User: The target is an archaeal chorismate mutase: MSLKSVREKIQKIDDQIIRLIAQRTDLAEDVLVAKKKEGTGINDEGQREVVLKRMAEAATECNLDAGAVKQLYEILIGMNIERQRELSGRGKLQQAKDPQQNSKEFQRSVN

The starting design, a 71-residue minibinder, is: NLDEEALKMFTDPKQRRIARIGISLKRYKRELGEMMTVDEALQHLLNLAAEKGVTIDEGKLRRFVEIVFNQ

Here is the predicted structure of the unmutated complex.
Amino acid sequence: MSLKSVREKIQKIDDQIIRLIAQRTDLAEDVLVAKKKEGTGINDEGQREVVLKRMAEAATECNLDAGAVKQLYEILIGMNIERQRELSGRGKLQQAKDPQQNSKEFQRSVN
Amino acid sequence: NLDEEALKMFTDPKQRRIARIGISLKRYKRELGEMMTVDEALQHLLNLAAEKGVTIDEGKLRRFVEIVFNQ
């Protein structure tokens, strides 16, 4: 197999990866709707930990570096949270109303 | 689909992303059973664009929001 042929196969895989990332991120609105309808006190930090643990285990099963996969999923979770903030209009406006509290908890406020 | 066709008003990827959030915002509000006016949607997207450092023509964005939210 030539280097050009391998690069073309990688490109096709990358096209699939980016579409799946977009689909995953688009579920942020469904997450917001579900949270509102359920009125749940489910801790977003707890759900973040569940996802990271599951994906670190899945990485090992697939012969991937668990630390690298964890970093990848930290980014993906952050993209989902940012999309939720973009739709709700909260976060930065709420943080401006309580600047000291926001300074300490800004990174974790919308998980 | 009229929403996806309207996105073609924006060729700049950063502007198109702001506009696409408008389509998602419509769906989100509809799923909640909440109404959002054109002016409310426009202001939401203008605030988001400013926050993201994206320059976007307000008149063009209003026309987009009118297409998407007046369906």

Where do they meet?

Model: Binder helices 2 and 3 lie against a mostly helical site spanning target Asp26 to Lys36 and Glu82 to Gly89. All structures and binding effects here are computed, and none has been tested experimentally. Each mutant is built from and compared with the reference, meaning the best design so far.

User: Does p.Lys52Asp improve binding?

Model: No, predicted binding is worse. On binder helix 3, Lys52 forms salt bridges with target Glu82 and Glu86, despite sitting near the target's positive Arg85. Aspartate pairs with target Arg90 instead, which apparently does not make up for the lost bridges.

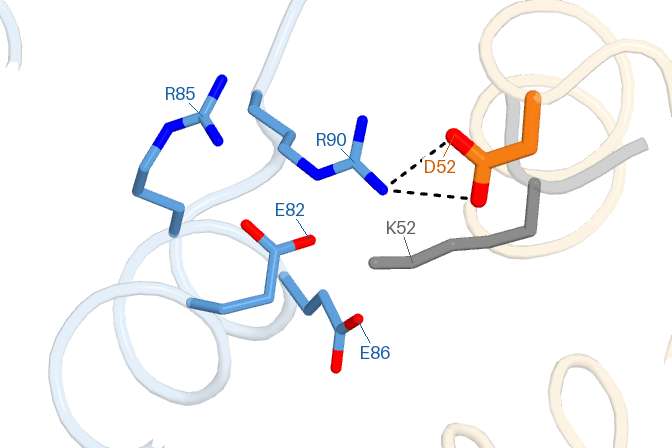
Binder p.Lys52Asp, with the old side chain gray, the new one orange, and target Glu82, Arg85, Glu86 and Arg90 blue. Each close-up shows one of several predicted models, with close polar atoms joined by dashes; the discussion ignores those that don't recur across predictions.

User: Might p.Lys52Met be expected to bind more poorly?

Model: Yes, much poorer binding is expected. No reliable bound arrangement emerges, so its contacts are unknown. Methionine is long like lysine but uncharged, suggesting that length alone cannot satisfy target Glu82 and Glu86.

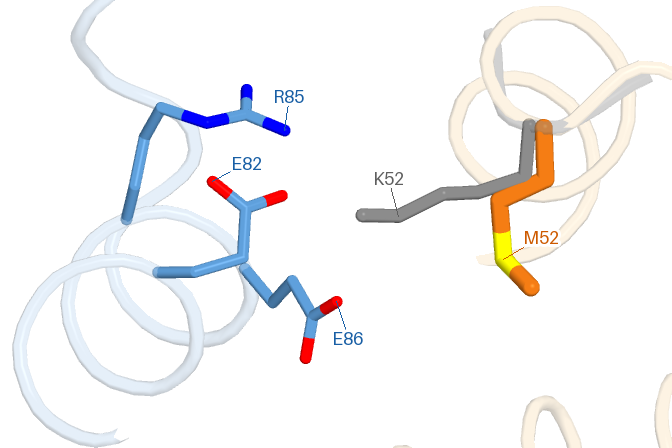
Binder p.Lys52Met beside target Glu82, Arg85 and Glu86.

User: Before I order p.Glu31Gln/p.Leu48Tyr/p.Glu51Leu, does it hurt binding?

Model: Yes, predicted binding suffers. On binder helix 2, Gln31 rests against target Val33, which glutamate only grazes. On helix 3, Tyr48 keeps leucine's contact with target Glu86 and adds a hydrogen bond to Glu82. However, binder Leu51 gives up a salt bridge to target Arg85, and binder Lys52 loses its hold on target Glu86. The losses may outweigh the gains, but no single substitution can be blamed.

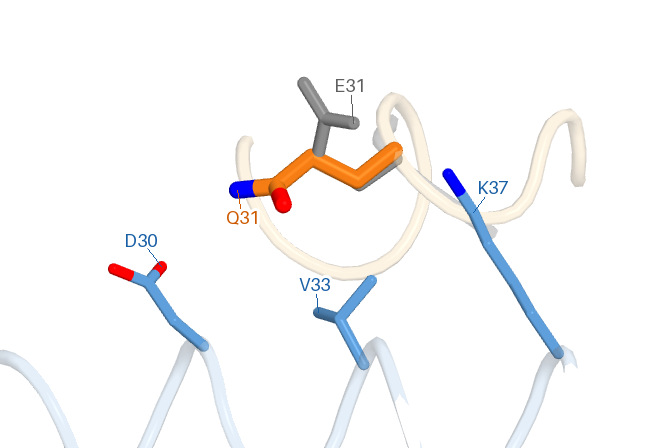
Binder p.Glu31Gln beside target Asp30, Val33 and Lys37.

User: Should p.Leu25His be considered a gain-of-binding mutant?

Model: No, it is predicted to lose substantial binding. Leu25, on binder helix 2, only brushes target Leu87, yet the mutant cannot be placed with confidence. A polar ring may suit this hydrophobic spot poorly, though so light a contact hardly explains the size of the loss.

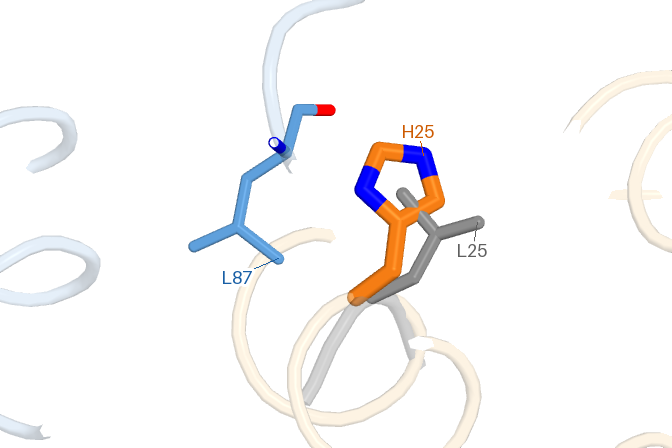
Binder p.Leu25His beside target Leu87.

User: What happens to affinity with p.Leu25Val?

Model: Predicted affinity holds about steady. Valine settles against target Leu87, and binder Ile21 gains contact with target Glu86. A smaller aliphatic side chain seems tolerated but offers no clear advantage, so the starting design remains the reference.

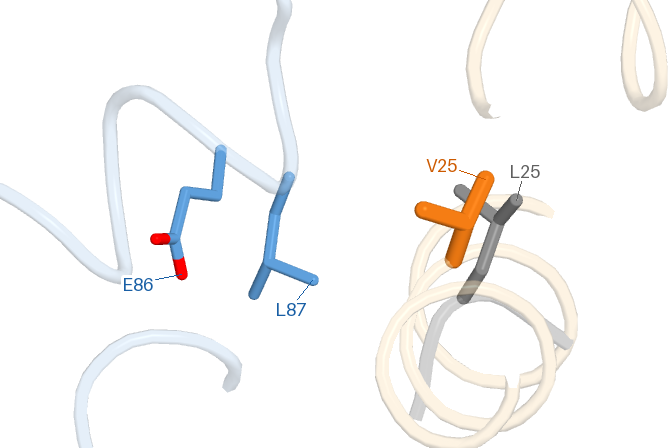
Binder p.Leu25Val beside target Glu86 and Leu87.

User: Does p.Arg17Val/p.Ile21Glu/p.Leu32Lys retain less affinity than the reference?

Model: Yes, far less by prediction, with no convincing complex. In the reference, binder Arg17 pairs with target Glu86, binder Ile21 leans on target Arg83, and binder Leu32 covers target Val33 and Lys36. Removing a salt bridge while charging two hydrophobic contacts could disrupt much of helix 2's binding face, but the effects cannot be separated.

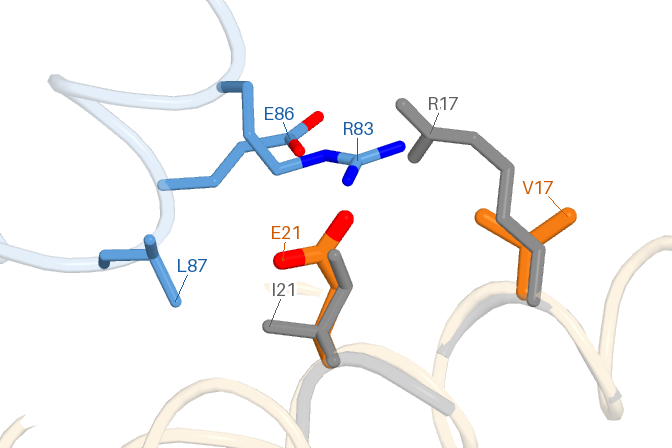
Binder p.Arg17Val and p.Ile21Glu beside target Arg83, Glu86 and Leu87.

User: Does p.Tyr28Lys improve binding?

Model: No, modelled binding is far worse. Tyr28, on binder helix 2, lies across target Glu29, Leu32, Val33 and Leu87. The mutant has no dependable placement, plausibly because a slender, charged lysine cannot replace a broad ring on this largely hydrophobic patch.

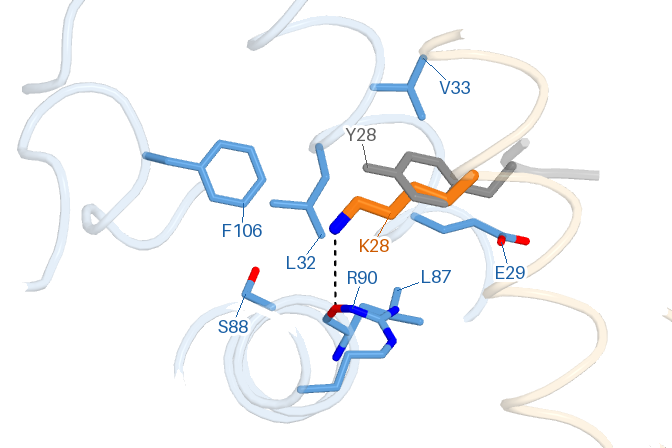
Binder p.Tyr28Lys with target residues including Glu29, Leu32, Val33 and Leu87.

User: Might p.Ser24Lys/p.Arg27Ala/p.Tyr28Lys bind more poorly?

Model: Yes, far poorer binding is expected, and its position on the target is uncertain. Besides losing the tyrosine, it removes binder Arg27's salt bridge to target Glu29 and replaces a small serine near target Glu29 and Leu87. Since p.Tyr28Lys alone is already very damaging, this says little about the other two substitutions.

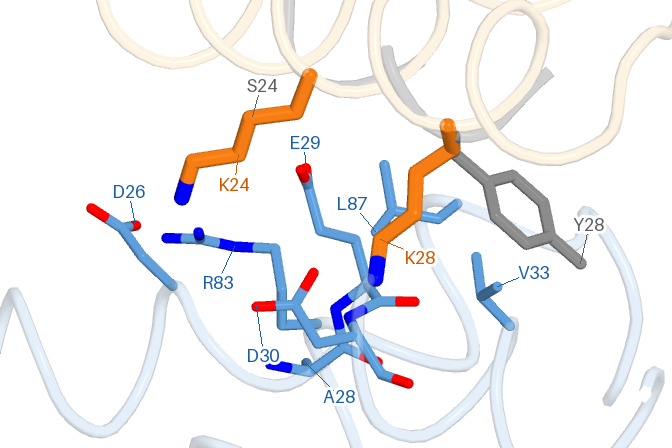
Binder p.Ser24Lys and p.Tyr28Lys with target residues including Asp26, Glu29, Val33 and Leu87.

User: Before p.Ser24Gln goes on the order sheet, does it hurt binding?

Model: No, it is predicted to help. Ser24, on binder helix 2, scarcely reaches target Glu29 and Leu87. Glutamine packs against both and hydrogen-bonds to target Asp26, Glu29 and Arg83, including the Asp26 backbone. Its longer reach and an amide that both donates and accepts hydrogen bonds probably let it link the two stretches of the site. This mutant becomes the reference.

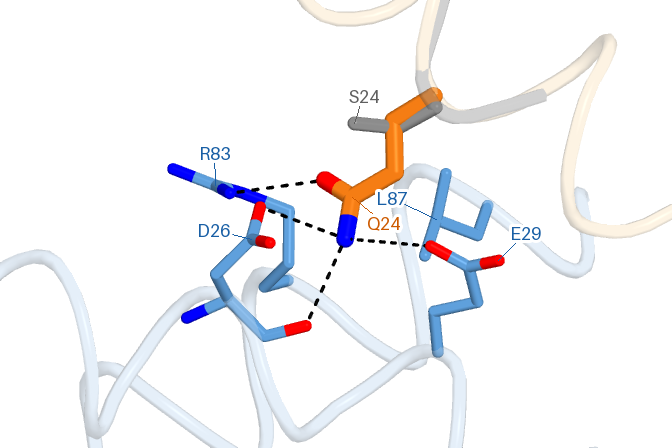
Binder p.Ser24Gln beside target Asp26, Glu29, Arg83 and Leu87.

User: Should p.Gln24Val count as a gain-of-binding mutant?

Model: No, a large loss is predicted. Valine still touches target Glu29 and Leu87, but all of the glutamine's hydrogen bonds to the target disappear. That points to polar bonding, beyond simple packing, as the value of this position.

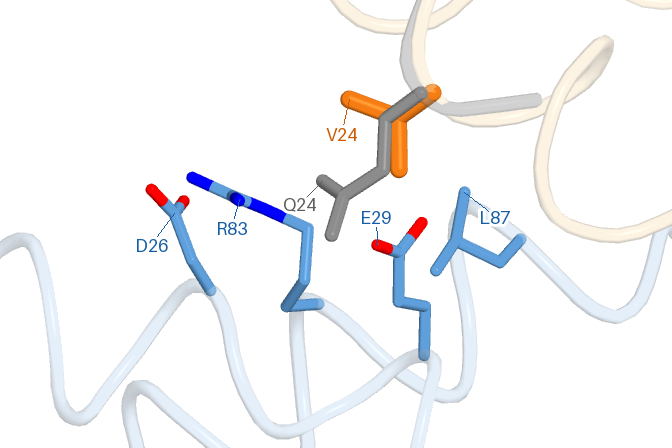
Binder p.Gln24Val beside target Asp26, Glu29, Arg83 and Leu87.

User: What happens to affinity when p.Glu31Arg is introduced?

Model: Computed affinity rises. Binder Glu31 makes only glancing contact with target Glu29 and Val33. Arginine lies against both and forms salt bridges with target Glu29 and Asp30, so reversing the charge appears to suit this acidic patch. The new reference carries both Gln24 and Arg31.

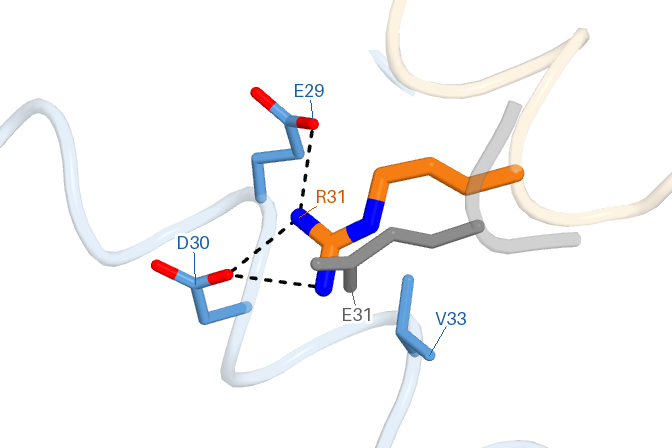
Binder p.Glu31Arg beside target Glu29, Asp30 and Val33.

User: Does p.Arg17Ala/p.Gln24Trp/p.Leu32Gln retain less affinity than that reference?

Model: Yes, it is expected to retain far less, and no trustworthy complex emerges. It removes binder Arg17's bridge to target Glu86, replaces the amide bonded to target Asp26 and Arg83 with a bulky ring, and puts a polar group where leucine meets target Lys36. Losing binder Gln24 is a plausible contributor, given the valine result, but it is not isolated here.

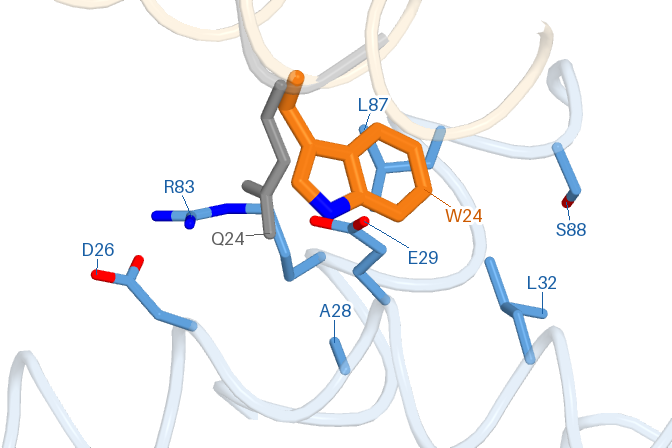
Binder p.Gln24Trp with target residues including Asp26, Glu29, Arg83 and Leu87.

User: Does p.Arg31Thr improve binding?

Model: No, it weakens predicted binding. Threonine keeps contact with target Val33 but loses the bridges to Glu29 and Asp30. Binder Leu25 also slips off target Leu87, while binder Tyr28 gains a backbone hydrogen bond to target Glu29. Arginine's charge and reach seem to be what threonine lacks.

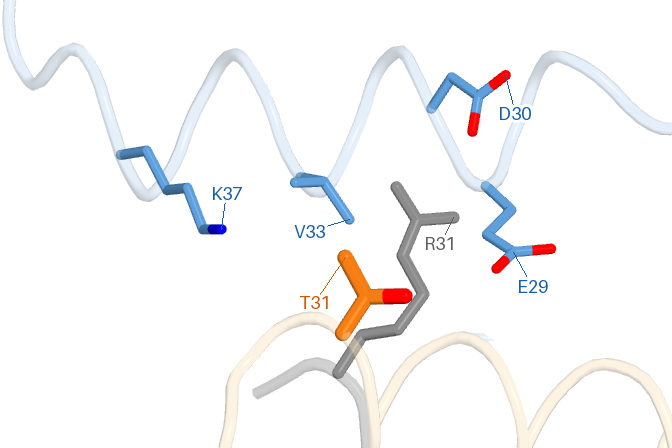
Binder p.Arg31Thr beside target Glu29, Asp30, Val33 and Lys37.

User: Might p.Thr11Ser/p.Met35Pro/p.Phe69Tyr be expected to bind more poorly?

Model: No, it is predicted to bind better. Binder positions 11 and 35 are in loops and 69 is on helix 4, and none makes lasting contact with the target before or after. The contacts therefore do not explain the gain. An effect on the binder's own shape is possible, but no one substitution can be credited. All three join the reference.

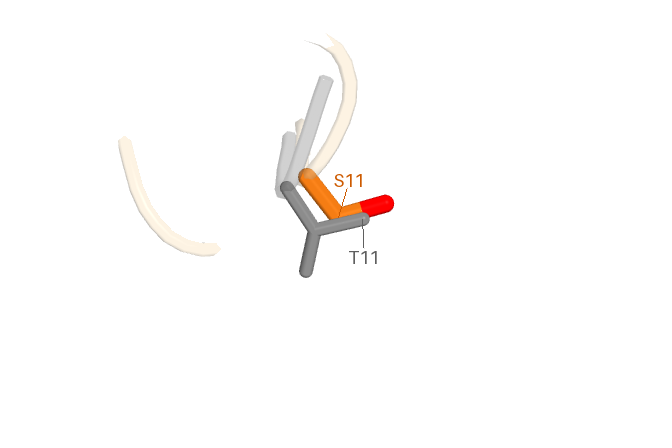
Binder p.Thr11Ser, with no target residue near enough to draw.

User: Before I order p.Ile21Asn, does it hurt binding?

Model: Yes, modelled binding suffers. In the current reference, Ile21 on binder helix 2 rests against target Arg83 and Glu86, whereas asparagine only skims target Glu86 and Leu87. Charged residues have hydrocarbon stems, which isoleucine probably covers better than a small polar side chain can.

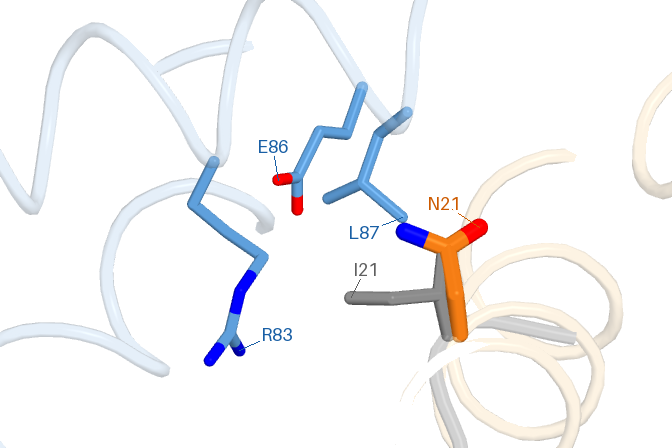
Binder p.Ile21Asn beside target Arg83, Glu86 and Leu87.

User: Should p.Lys52Ala be considered a gain-of-binding mutant?

Model: No, it is expected to lose binding. Alanine has no persistent contact with the target, so the bridges to target Glu82 and Glu86 are gone. Aspartate, methionine and alanine all fall short, consistent with a need for positive charge, though the contacts do not explain why methionine costs so much.

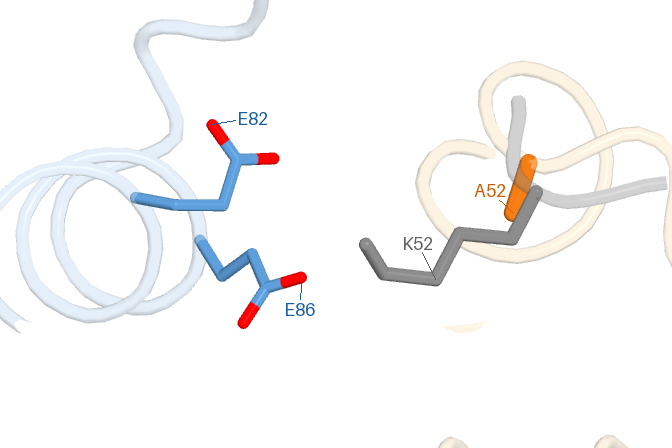
Binder p.Lys52Ala beside target Glu82 and Glu86.

User: What happens to affinity with p.Tyr28Gln?

Model: Predicted affinity falls sharply. Glutamine stays against target Glu29 and makes a backbone hydrogen bond to it, but loses target Leu32, Val33 and Leu87. Together with the lysine result, this suggests that covering the hydrophobic patch is the tyrosine's main contribution.

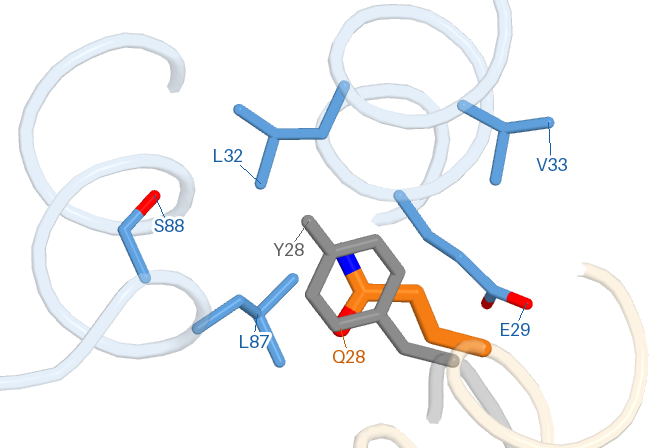
Binder p.Tyr28Gln beside target Glu29, Leu32, Val33, Leu87 and Ser88.

User: Which design is best overall?

Model: It is p.Thr11Ser/p.Ser24Gln/p.Glu31Arg/p.Met35Pro/p.Phe69Tyr, which has a confidently modelled interface and is predicted to bind far better than the start. Its sequence is: NLDEEALKMFSDPKQRRIARIGIQLKRYKRRLGEPMTVDEALQHLLNLAAEKGVTIDEGKLRRFVEIVYNQ

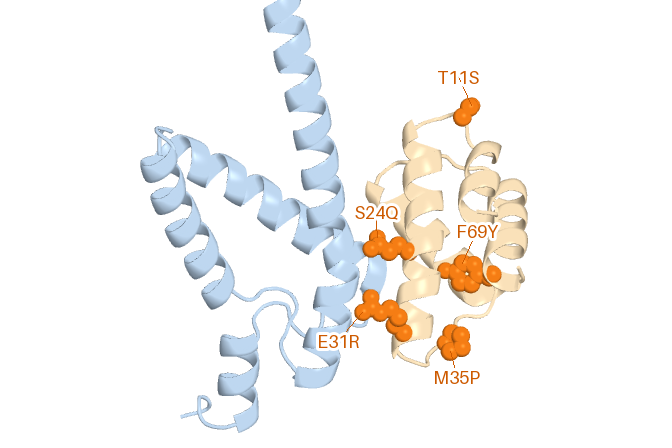
The final complex, with the target pale blue, the binder pale orange, and side chains that differ from the start as orange spheres.

User: What does this target want from a binder?

Model: The predictions favor a hydrophobic center with hydrogen bonds and positive charges around it. On binder helix 2, that means an aromatic Tyr28 over target Leu32, Val33 and Leu87, a hydrophobic Ile21 against target Arg83 and Glu86, and leucine or valine at position 25. Binder Gln24 supplies an amide that reaches the target's Asp26 backbone, Glu29 and Arg83.

They also favor long, positive side chains facing the acidic patches: binder Arg31 at target Glu29 and Asp30, and binder Lys52 at target Glu82 and Glu86. Binder Arg17, Arg27, Leu32 and Leu48 make contacts too, but change only in combinations, so their individual importance is uncertain.

In the binder, the predictions argue against trading Tyr28 or Ile21 for polar side chains, putting histidine at 25, removing the amide at 24, or giving up the positive charge at 31 or 52.